Designing a minibinder against a Gemmatimonadaceae Cu-Zn superoxide dismutase

The target is superoxide dismutase [Cu-Zn] from a Gemmatimonadaceae bacterium.

Target sequence: MQYIWRAAVALTLVGCSSAKGRSEGGMEAVERGRADVMDASGRAVGNVILLRTPHGTLLTADLTNLPAGTHAMHIHSVGKCESDFESAGEHYNPGSKSHGYKNPGGRHAGDLPNIHVRSEGNARIDLLIDDLQMQAGDAALFGGDGSSIVIHAFADDYATDPAGGSGGRIACGVVRR

Starting binder: MELSPEFLRDLEKAIGDIMPPKPTEEQRAERKARLREFLRNNPQYAQYAGFILALSAPNGFEMLQRAKKQ

The two are predicted to dock like this:
Amino acid sequence: MQYIWRAAVALTLVGCSSAKGRSEGGMEAVERGRADVMDASGRAVGNVILLRTPHGTLLTADLTNLPAGTHAMHIHSVGKCESDFESAGEHYNPGSKSHGYKNPGGRHAGDLPNIHVRSEGNARIDLLIDDLQMQAGDAALFGGDGSSIVIHAFADDYATDPAGGSGGRIACGVVRR
Amino acid sequence: MELSPEFLRDLEKAIGDIMPPKPTEEQRAERKARLREFLRNNPQYAQYAGFILALSAPNGFEMLQRAKKQ
């Protein structure tokens, strides 16, 4: 959705009135997002920071109080962490793709690499997501239904619809500006 | 996910009788209450709290069985 204005506006060349490279829908860039992640008892698990960069979204996470081992972590399409986190909805997926990095029909924009939690319950993650847009508006991370970070009991197998076989949702945080 | 054998034994003892594979909504509510009580009474397992509370979901039985096969 980009440039009909310029082609169509050739008709008006005109003191070049209003034609510009504006995107339709008024999608506002967002510089930073934060999710404070908690388990269902309300105990803090950590934070996830999303930063807009020229190269995509830089995700950094500092997590604690998780079982050791490998866990899936995803961005979900509803900014609610209620009802044992079922309220977070499905993976964030504006492109209507299948689940997983290994799936030729993949991936959900919200699909992320697994996290690896140390024996003391900690994990530190830095991840560049080059195809995630930091924007407000319908179906964007920061508008419409919002978005959330969900951590699952088990690892993502990177292939199986709809969630990589990752199992129950053990922690959740609403993504906020 | 790595859960200690001691934790799994203590958990099974506390909630094994309320883990039917296809729980009713009422059974799920009872399971949730018992899981919260277990967590309250066992602060040494606080690191597992997210997993413990997730067992209240409809697929909690399968989730527990999968975790026991670690």

Every structure and binding outcome here is a computer prediction, not a measurement.

1. M1Y is predicted to destabilize the complex severely. The binder's first residue, methionine, nestles against the target's P67, H71, A153 and F154, but with tyrosine the model finds no reliable placement for the binder. A flexible chain may fit among these residues where a rigid ring cannot. The starting design remains the incumbent.

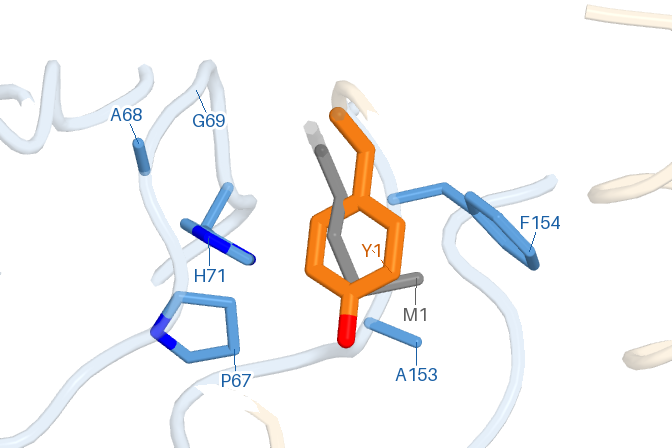
M1Y beside target P67, H71, A153 and F154, with the old side chain gray, the new one orange and target residues blue. These views use one predicted model apiece and draw its polar contacts as dashes; the discussion ignores those that don't recur across predictions.

2. L53M ranks better. Both side chains rest on target A40 and S41 from helix 3, though unbranched methionine may settle there more easily. Binder E2 and A57 gain contact with target G69 and D84, respectively, while binder K32 loses its salt bridge to D84 and R36 its hydrogen bond to A40. This variant becomes the incumbent.

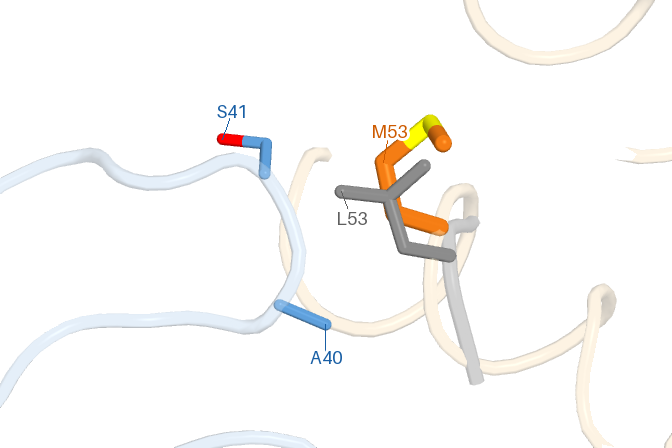
L53M with target A40 and S41.

3. F7L/M63N/L64F is more likely to bind, by the model. In helix 4, N63 keeps methionine's contact with target F154, reaches G167 and hydrogen-bonds to the backbone of G168, a reasonable match of a small amide to a glycine-rich loop. Binder K32 regains its salt bridge, and F51 meets target A153. Positions 7 and 64 make no lasting target contact, but no substitution is isolated, and all three carry forward.

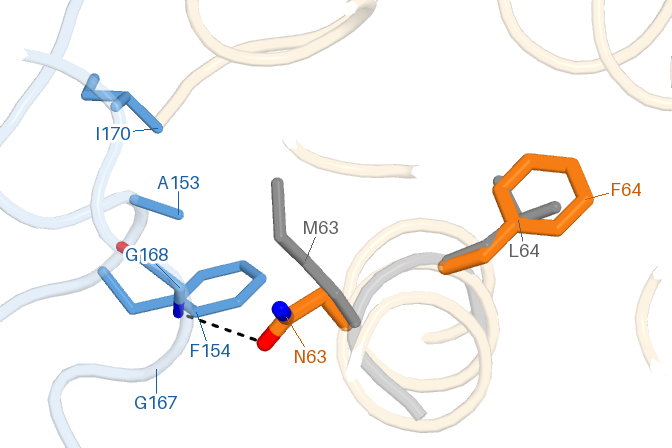
M63N and L64F near target F154, G167 and G168.

4. Y48S/A57I/Q70N ranks far worse, and the model cannot settle on a binding mode. In the incumbent, these loop positions lie against target P67, D84 and, marginally, F154. Serine gives up a ring that suits proline, and isoleucine may crowd the aspartate, but the effects cannot be separated.

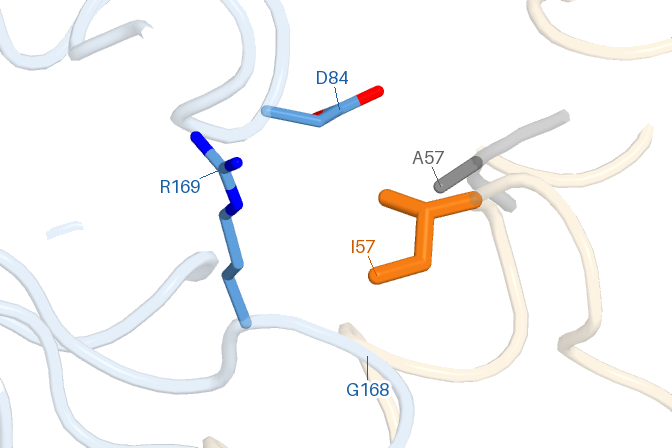
A57I beside target D84, G168 and R169.

5. F51W is predicted to destabilize the complex. In helix 3, phenylalanine touches target A153, and tryptophan extends to P67 and I170 as well. However, binder M1 loses its backbone hydrogen bond to target T70, and E2 slips off A68 and G69. The larger ring seems to gain its contacts by displacing the binder's N-terminus, so F51 stays.

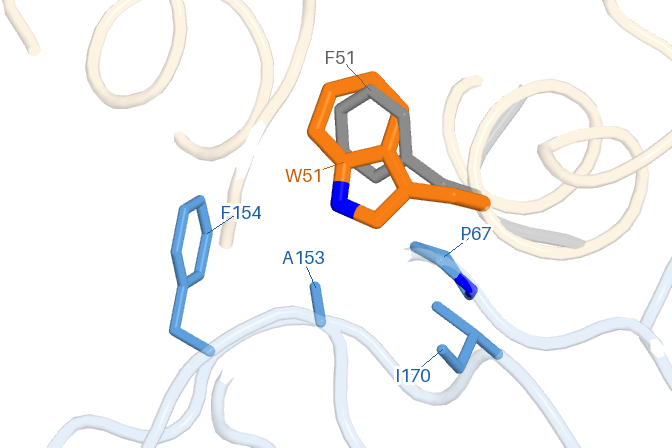
F51W among target P67, A153 and I170.

6. L39Y is less likely to bind, by the model. Leucine in helix 2 only grazes target S41, whereas tyrosine leans on it fully, and the salt bridge from binder K32 to target D84 disappears. The extra bulk may nudge the helix out of place. The incumbent holds.

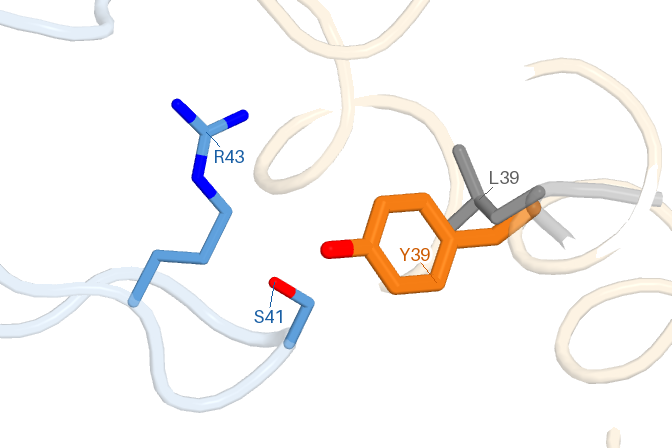
L39Y near target S41 and R43.

7. Y48K/M53N/R66S ranks much worse, with no dependable modelled arrangement. It replaces the ring on target P67, the methionine on A40 and S41, and the helix 4 arginine that lies on F154 and hydrogen-bonds to the G165 backbone. Losing nonpolar packing is a plausible cause, though which substitution matters is unresolved.

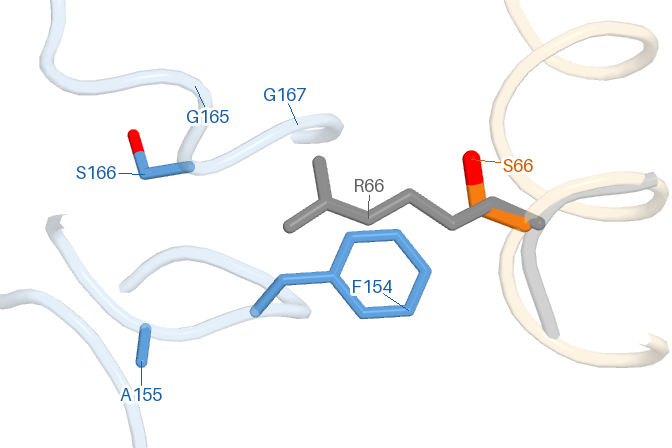
R66S, with the variant laid onto the earlier design's pose, near target F154 and G165.

8. Q47V/R66A/Q70K is predicted to destabilize the complex greatly. From its loop, binder Q47 hydrogen-bonds to the backbones of target L66 and S119 and contacts G121. Valine has no side-chain amide and keeps only nonpolar contact with L66. Binder A66 and N63 both leave target F154, although K70 now rests on it. The lost hydrogen bonds are a likely cost, but not an isolated one.

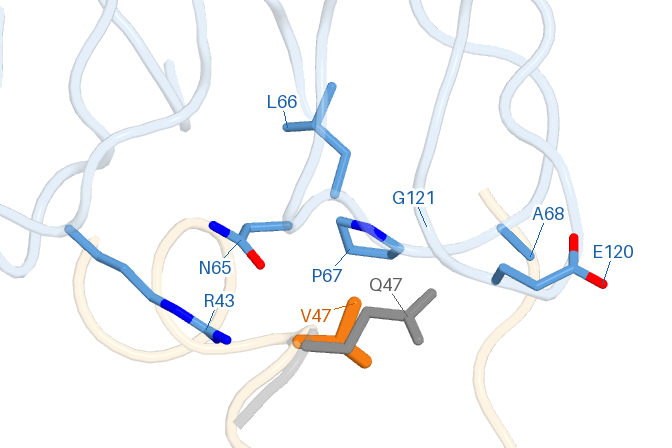
Q47V with target L66, P67 and G121.

9. P20V/R31L/N59D ranks better. Positions 20 and 31 stay clear of the target before and after, and D59 merely brushes the target's G167 and G168, much as asparagine brushed G168. Binder F51 gains contact with target I170. These small changes do not clearly explain the gain, which might arise within the binder's fold. The variant is the new incumbent.

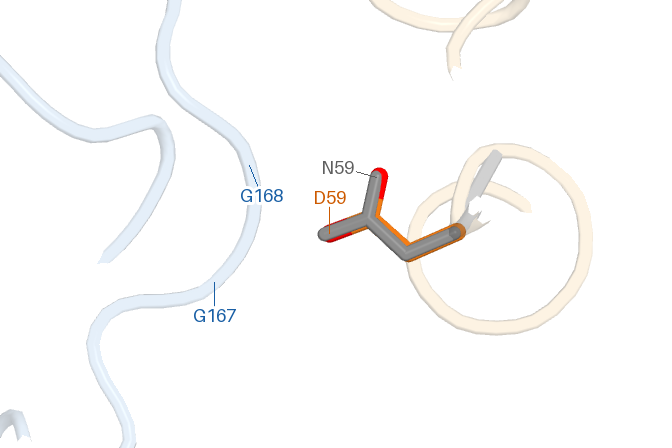
N59D beside target G167 and G168.

10. M53F/A57G/N63E is far less likely to bind, by the model. F53 still covers target A40 and S41, but G57, lacking a methyl group, all but loses D84. E63 touches G167 while giving up F154 and the hydrogen bond to G168, perhaps because a carboxylate cannot donate one as an amide can. Binder F51 also leaves target I170. Any of the three substitutions could contribute.

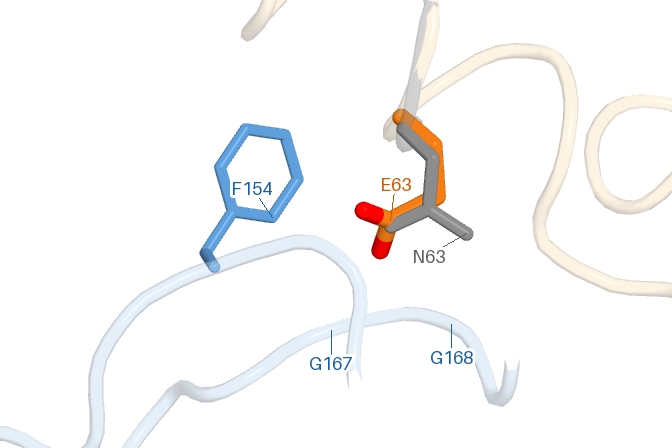
N63E near target F154, G167 and G168.

11. R28H/Y48F/R66M ranks worse. Histidine, shorter and mostly neutral, drops the salt bridge that R28 makes from helix 2 to target D84. F48 preserves the contact with target P67, and M66 lies along F154 and G167 without bonding to G165. Binder F51 and N63 lose target I170 and F154, respectively. Lost polar interactions may be responsible, and the incumbent stands.

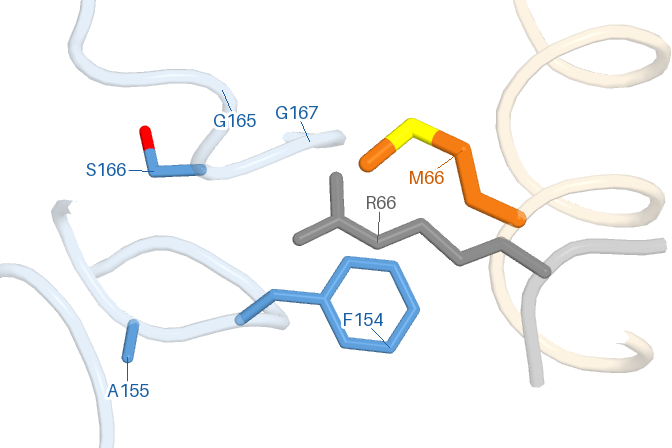
R66M with target F154, G165 and G167.

12. G50L/R66V/Q70F is predicted to be strongly destabilizing, and no trustworthy complex emerges. G50 in helix 3 sits just within reach of target D39, A40 and I170, so leucine may have no room. Positions 66 and 70 both contact target F154 in the incumbent, however, so a clash at 50 is only one candidate.

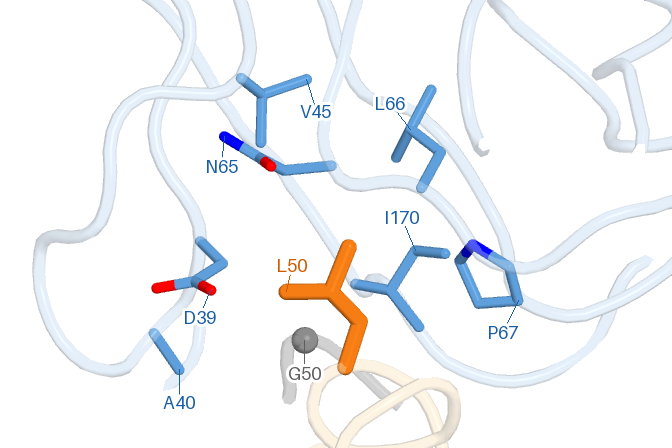
G50L among target D39, A40 and I170.

13. K32Y ranks far worse. By now this helix 2 lysine only skims target D84, and tyrosine makes no consistent target contact. Farther away, binder Q47 loses its hydrogen bonds to target L66 and S119, and E2 leaves G69. Local contacts hardly account for so large a drop, and the binder may have shifted as a whole.

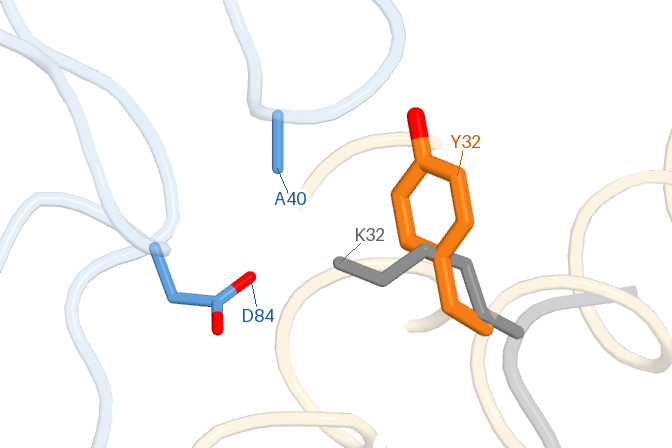
K32Y near target A40 and D84.

14. R66A leaves the ranking essentially unchanged. Alanine still touches target F154 but cannot bond to G165. Binder Y48 gains a hydrogen bond to the target's A68 backbone, N63 trades F154 for G167, and F51 loses I170. The arginine thus looks dispensable, which suggests that earlier variants changing it suffered mainly from their other substitutions. The incumbent keeps R66.

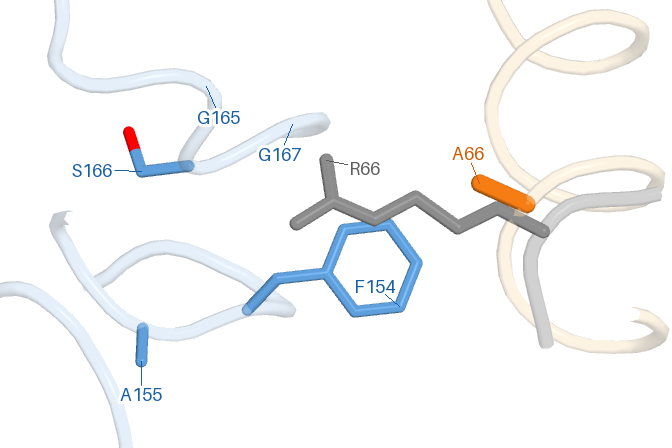
R66A beside target F154 and G165.

15. Q47Y/P58Y/R66Y is much less likely to bind, by the model. Y47 exchanges glutamine's hydrogen bonds to target L66 and S119 for one to the E120 backbone, and rests against N65 and E120. Y58 drifts from the edge of target D84 to that of E86, while Y66 keeps F154 but not G165. As in variant 8, replacing Q47 accompanies a large drop, pointing to its amide without proving the case.

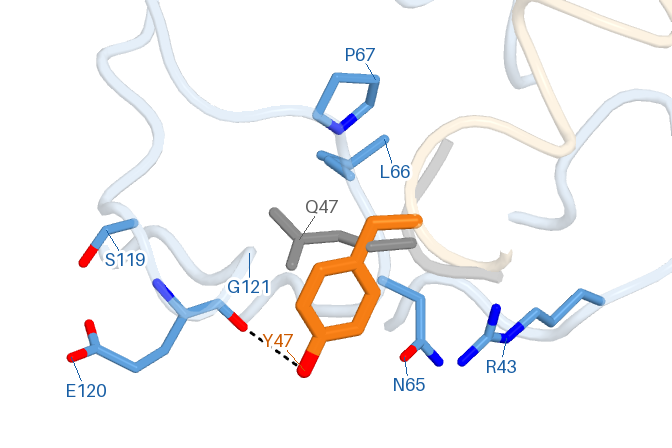
Q47Y among target N65, L66, S119 and E120.

16. S56D is predicted to destabilize the complex. Either residue makes only glancing contact with target D84 from helix 3, but aspartate brings a like charge close to it. Binder R28 loses its salt bridge to D84 and A57 its contact, consistent with repulsion. S56 stays.

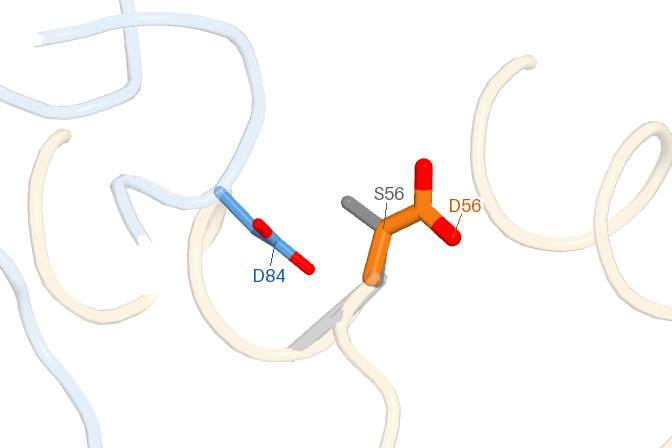
S56D beside target D84.

The best design is variant 9, which carries F7L/P20V/R31L/L53M/N59D/M63N/L64F. It ranks far better than the start, and its predicted interface is confident.

Final binder: MELSPELLRDLEKAIGDIMVPKPTEEQRAELKARLREFLRNNPQYAQYAGFIMALSAPDGFENFQRAKKQ

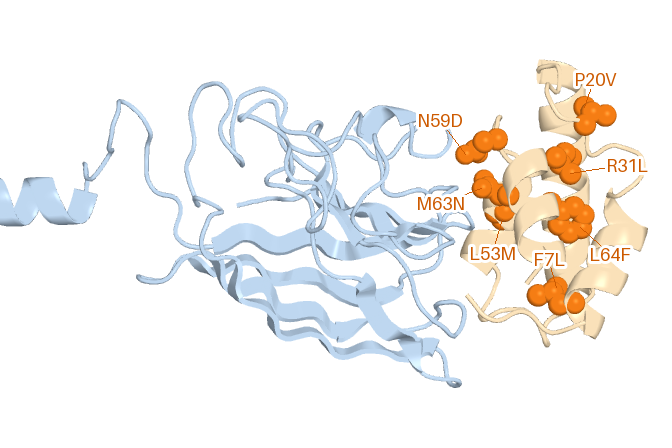
The final complex, with the target pale blue, the binder pale orange and side chains that differ from the start as orange spheres.

The predictions favor a binder with flexible, nonpolar side chains at two sites: M1 against target P67, H71, A153 and F154, and M53, preferred over leucine, against A40 and S41. Nearby, binder F51 and A54 cover target I170, with phenylalanine preferred over tryptophan at 51. On evidence from combined substitutions only, the model also favors an aromatic ring at 48 against target P67, small residues at 50 and 57, and amides that bond to target backbone: Q47 for L66 and S119, and N63 for G168.

Around target D84, the predictions favor positive or small neutral binder residues, such as R28, K32, S56 and A57, and disfavor an acid at 56. Binder R66 contacts target F154 and G165, yet alanine serves about as well. The main thing to avoid is added aromatic bulk at binder positions 1, 32, 39 and 51, which lowers predicted binding even where it creates new contacts.